# A nanobody against a bacterial PIN domain protein

The starting design was a nanobody of 121 residues, seated mainly by its three CDR loops against a putative nucleic acid-binding protein from bacteria that contains a PIN domain.

Target sequence: MKIVSNTGPIIALAKIGKLGLLKEIAPEVLIPLTIYRELFAKVGRESQVIDQALADFMRVTEVKEIDPVITIAIAGLDEGEKQAIALASTFSEELVLLLDDRAGRRVAQKLGFSTTGSIGVLLRLKEKGAIENVGLLLSEMRDRGYWLDDKVIEVAKRLAGEND

Starting nanobody: DVQLQESGGGSVQAGGSLTLSCTASGLVDTISRSGWYRQAPGKERELIATIRNNGRTDYKDSVQGRFIITRDNTGDNTKSTVTLQMNRLKPEDTAVYYCNTYSPLFFRDTWGQGTRVTVSS

Numbering runs sequentially along each chain, and residues are the nanobody's unless called the target's. In CDR1, Asp29 and Thr30 hydrogen-bonded backbone to backbone with target Thr115, and Asp29 formed a salt bridge with target Arg105. CDR2 rested against target Gly112, while CDR3 stretched from target Glu94 to the helix bearing target Arg124 and Glu127.

All structures and outcomes here came from prediction rather than measurement. Each mutant was built from and compared with the reference, the best design up to that point.

## Gly26 to Arg and Ser32 to Ala

Here Gly26 to Arg and Ser32 to Ala were examined, and predicted binding was greatly diminished. These CDR1 residues had only grazed target Leu159 and Ser114, respectively. The mutant could not be placed reliably, which such light contacts did not explain.

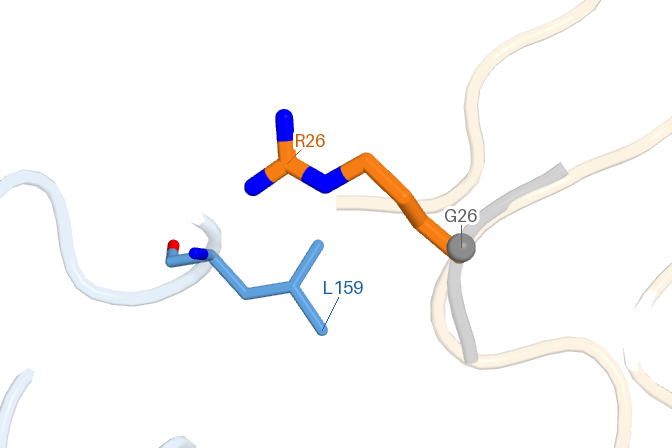
Gly26 to Arg beside target Leu159, overlaid on the reference pose, with the old side chain gray, the new one orange and target residues blue. Here and below, any dashes link polar atoms that lie close in one sampled model; the description keeps to bonds found in a majority of the models.

## Phe106 to Tyr

In the mutant Phe106 to Tyr, predicted binding fell sharply. This CDR3 ring had lain against target Arg124 and Glu127. Tyrosine adds only a hydroxyl, yet no dependable pose emerged, and the contacts offered no clear reason.

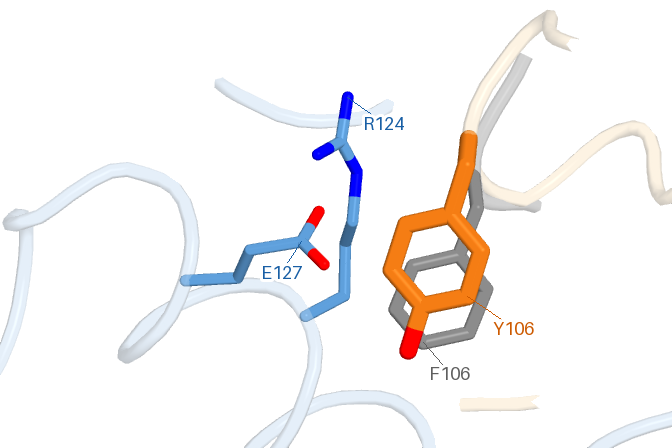
Phe106 to Tyr, overlaid on the reference pose, with target Arg124 and Glu127.

## Ser32 to Lys and Leu105 to Trp

Relative to the reference, Ser32 to Lys with Leu105 to Trp was predicted to favor complex formation. Lys32 in CDR1 reached the backbone of target Gly112 with a hydrogen bond. In CDR3, Leu105 had touched target Thr116 and Arg124, whereas tryptophan also met target Met1, Ile3, Ile25, Val96, Gly120 and Val121. Its larger ring plausibly filled this mostly nonpolar patch better, although either substitution could have contributed. This mutant became the reference.

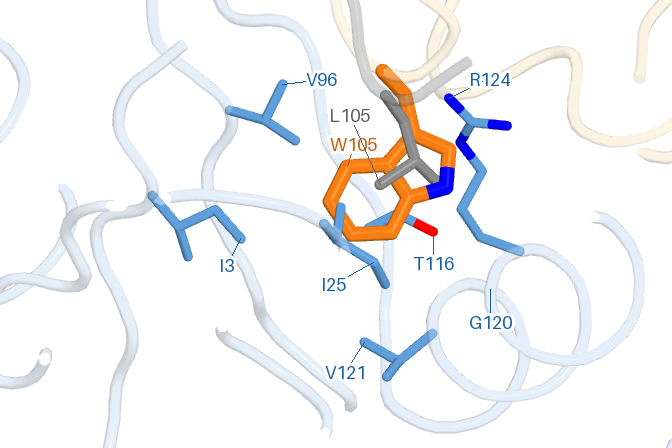
Leu105 to Trp among target Ile3, Ile25, Val96, Thr116, Gly120, Val121 and Arg124.

## Leu27 to His and Tyr102 to Lys

Leu27 to His and Tyr102 to Lys were examined next, and they greatly diminished modelled binding. Leu27 in CDR1 had leaned on target Gly120 and Leu123, and Tyr102 in CDR3 had packed against target Glu94 and hydrogen-bonded to it. The mutant had no trustworthy pose, perhaps because the more polar replacements sacrificed that packing.

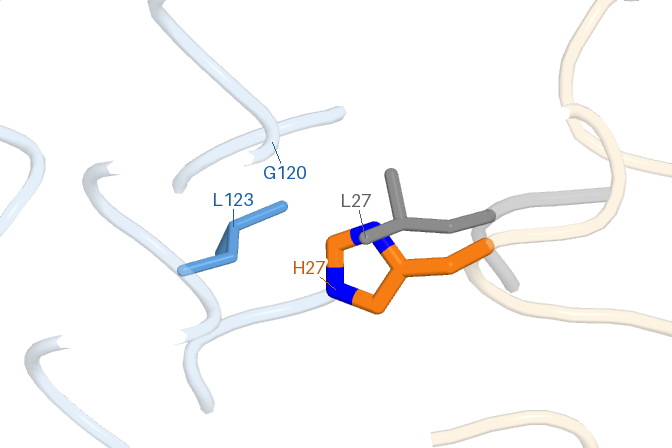
Leu27 to His, overlaid on the reference pose, with target Gly120 and Leu123.

## Gly26 to Ser and Asn53 to Tyr

For the mutant Gly26 to Ser with Asn53 to Tyr, computed binding was far weaker. Gly26 had brushed target Leu159, while Asn53 in CDR2 had rested on target Gly112 and hydrogen-bonded to the backbone of target Phe113. The new placement was uncertain. Losing glycine's flexibility or asparagine's compact amide may have been responsible.

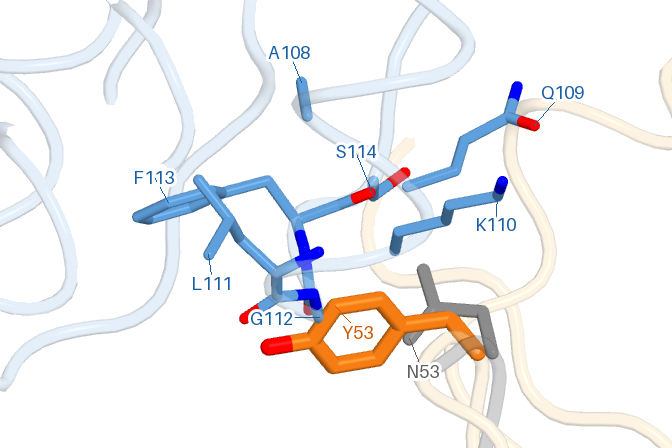
Asn53 to Tyr, overlaid on the reference pose, beside target Ala108 through Ser114.

## Asn54 to Tyr and Trp105 to Met

Against the reference, Asn54 to Tyr with Trp105 to Met was predicted to strongly disfavor the complex. Asn54 in CDR2 had touched target Gly112, and Trp105 had covered the nonpolar patch. No reliable pose remained. Tyrosine may have crowded CDR2, or flexible methionine may have replaced the broad ring poorly.

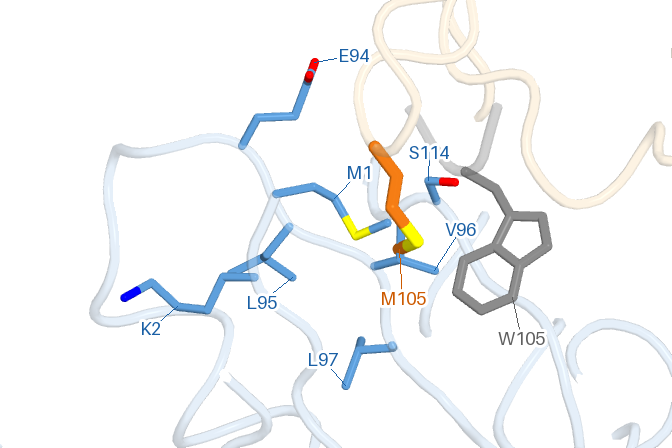
Trp105 to Met, overlaid on the reference pose, near target Met1, Glu94, Val96 and Ser114.

## Thr30 to Trp and Phe106 to Trp

Here Thr30 to Trp and Phe106 to Trp were tested, and expected binding dropped steeply. Thr30 had hydrogen-bonded along the target strand at Ser114 and Thr115, while Phe106 had lain on the target helix. Either site may have lacked room for tryptophan, though the mutant's pose was too uncertain to tell.

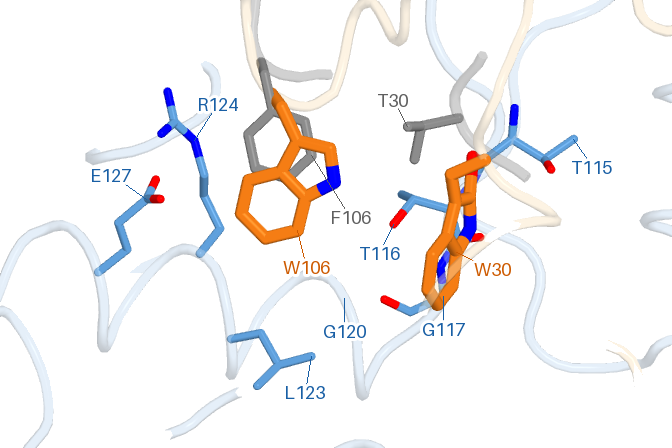
Thr30 to Trp and Phe106 to Trp, with target Thr115, Thr116, Leu123, Arg124 and Glu127.

## Thr30 to Ser and Asn54 to Gly

The mutant Thr30 to Ser with Asn54 to Gly showed greatly diminished predicted binding. It could not be positioned with confidence. Serine can make the same backbone bonds, so threonine's branched shape may have steadied CDR1 against the target strand. Alternatively, the cost lay in removing the Asn54 side chain beside target Gly112.

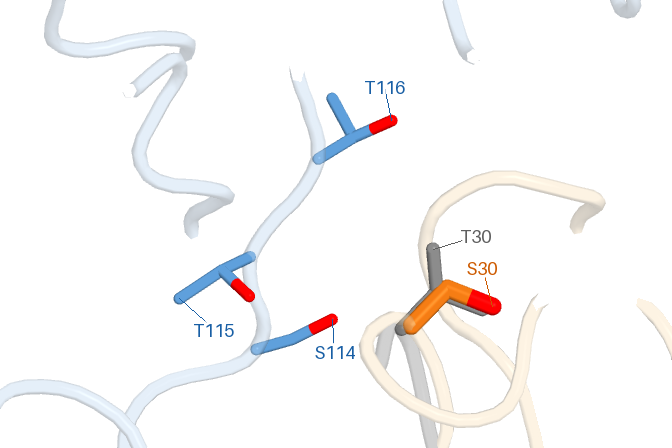
Thr30 to Ser beside target Ser114, Thr115 and Thr116.

## Asn53 to Ile and Arg108 to His

Relative to the reference, Asn53 to Ile with Arg108 to His strongly disfavored the modelled complex. Arg108 in CDR3 had formed a salt bridge with target Glu127, despite lying near positively charged target Arg124. Histidine is shorter and mostly neutral, and isoleucine lacks the amide that had bonded to target Phe113. Either loss could explain why no convincing pose appeared.

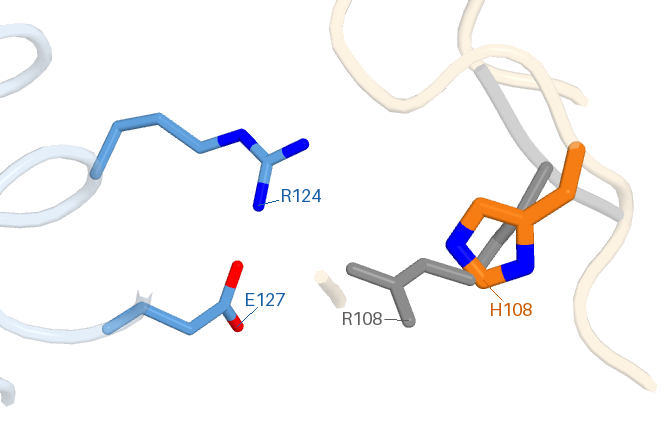
Arg108 to His, overlaid on the reference pose, with target Arg124 and Glu127.

## Lys32 to Ser and Phe107 to Lys

Lys32 to Ser and Phe107 to Lys were examined together, and predicted binding was enhanced. Restoring serine gave up the bond to target Gly112 and left no lasting contact, so that bond appeared dispensable. In CDR3, Phe107 had only skimmed target Glu94, whereas Lys107 lay against target Met1. A positive charge may also have suited the neighborhood of that glutamate, although no salt bridge appeared. This mutant became the reference.

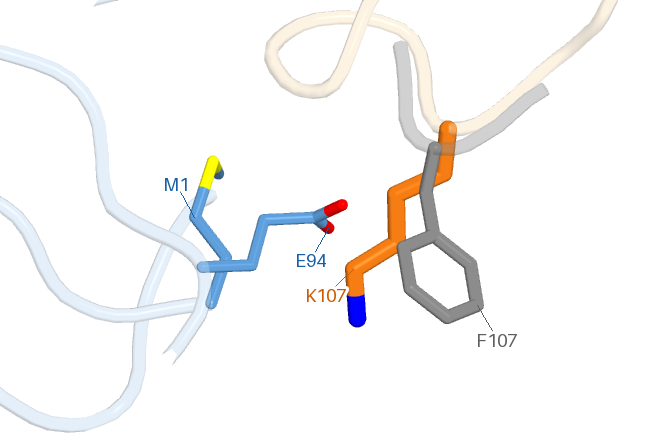
Phe107 to Lys with target Met1 and Glu94.

## Asn54 to Arg and Arg108 to Gln

In the mutant Asn54 to Arg with Arg108 to Gln, computed binding was much diminished. Its placement was unresolved. Neutral glutamine could not keep the salt bridge to target Glu127, and a long arginine may have fitted poorly where Asn54 had met target Gly112.

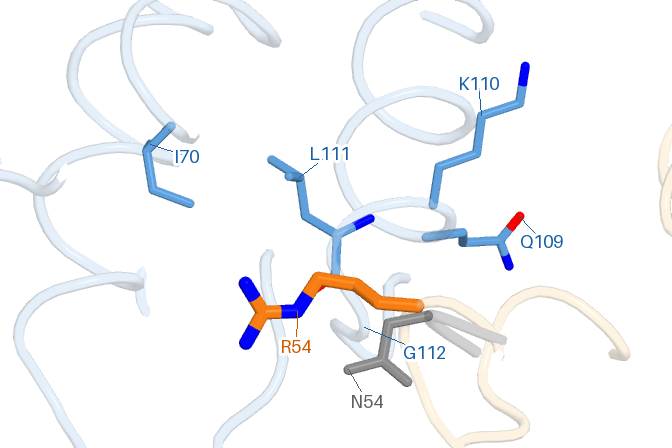
Asn54 to Arg, overlaid on the reference pose, near target Ile70 and Gln109 through Gly112.

## Asn53 to Leu and Phe106 to Leu

Compared with the reference, Asn53 to Leu with Phe106 to Leu was predicted to disfavor binding heavily. The substitutions removed the amide bonded to target Phe113 and the ring lying across target Arg124 and Glu127. With no credible pose, either loss remained a possible cause.

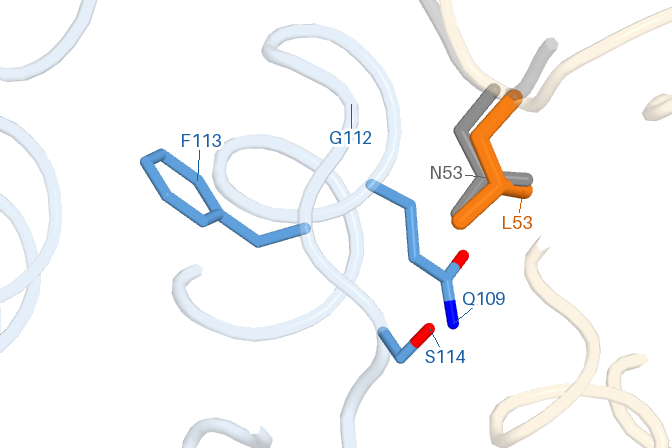
Asn53 to Leu with target Gln109, Gly112, Phe113 and Ser114.

## Phe106 to Tyr, beside Trp105 and Lys107

Here Phe106 to Tyr was examined again, and predicted binding was enhanced. The ring still lay against target Arg124 and Glu127, while Trp105 lost a backbone hydrogen bond to that arginine, so the contacts did not explain the gain. The same substitution had been very costly between Leu105 and Phe107, suggesting that its neighbors determined how it fitted. This mutant became the reference.

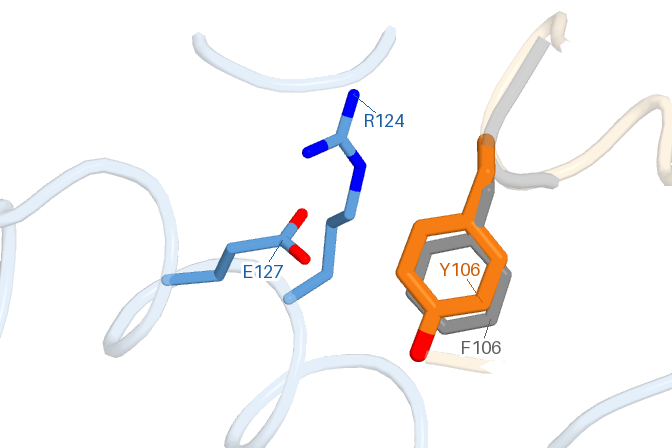
Phe106 to Tyr with target Arg124 and Glu127.

## Trp105 to Leu and Tyr106 to Phe

The mutant Trp105 to Leu with Tyr106 to Phe had diminished modelled binding. Phe106 kept the same partners, but leucine lost tryptophan's packing with target Met1, Ile3, Ile25, Val96, Leu98 and Val121, and its hydrogen bond to the backbone of target Gly120. Asn54 also left target Gly112. Backbone hydrogen bonds gained by Leu105 and Asp29 apparently did not compensate.

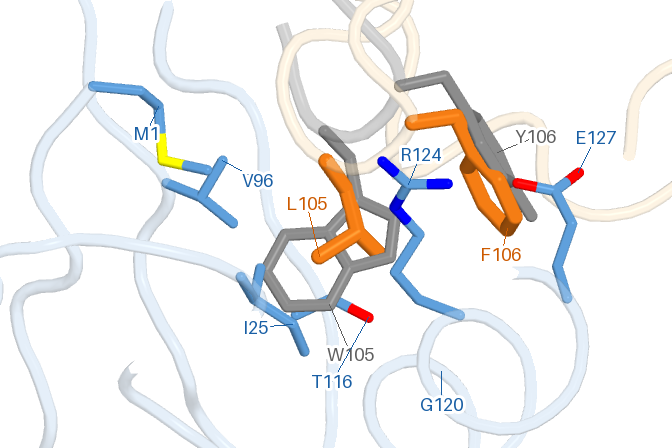
Trp105 to Leu and Tyr106 to Phe, with target Met1, Ile25, Val96, Thr116, Gly120, Arg124 and Glu127.

## Asp29 to Glu and Tyr102 to Ser

Relative to the reference, Asp29 to Glu with Tyr102 to Ser was predicted to disfavor complex formation. Glu29 kept the salt bridge to target Arg105 and the backbone pairing with target Thr115, but lost the hydrogen bond to target Gln109. Ser102 no longer reached target Glu94, and Trp105 lost its bond to target Gly120. Side-chain length may have mattered at either substituted position.

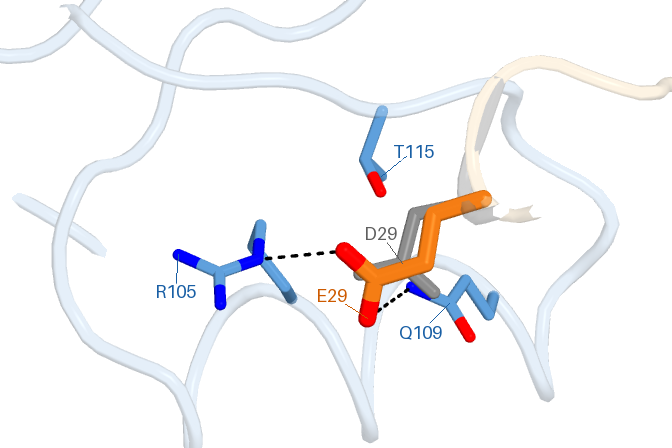
Asp29 to Glu with target Arg105, Gln109 and Thr115.

## The resulting design and the target's preferences

The best design carried Leu105 to Trp, Phe106 to Tyr and Phe107 to Lys. Its interface was confidently modelled, and its predicted binding was far better than at the start.

Final nanobody: DVQLQESGGGSVQAGGSLTLSCTASGLVDTISRSGWYRQAPGKERELIATIRNNGRTDYKDSVQGRFIITRDNTGDNTKSTVTLQMNRLKPEDTAVYYCNTYSPWYKRDTWGQGTRVTVSS

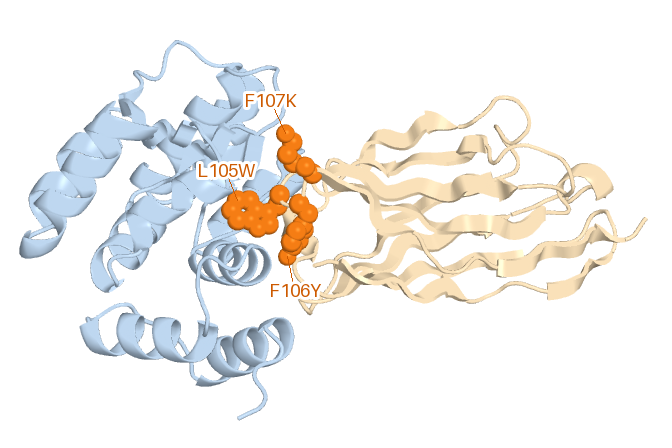
The whole final complex, with the target pale blue, the nanobody pale orange and side chains that differ from the start as orange spheres.

The predictions favored a large aromatic residue at nanobody position 105, covering the nonpolar patch around target Ile3, Ile25 and Val96, together with lysine at 107. With those neighbors, they preferred tyrosine at 106, the only substitution tested alone.

They also favored keeping the polar anchors: Asp29 and Thr30 along the target strand, compact asparagines at 53 and 54 beside target Gly112, Tyr102 against target Glu94, and Arg108 opposite target Glu127. Leu27 supplied nonpolar packing on the target helix.

On the evidence of paired substitutions, the predictions argued against shrinking nanobody residues 102 or 105, putting hydrophobic side chains at 53, neutralizing 108, using leucine or tryptophan at 106, or replacing Gly26 or Thr30.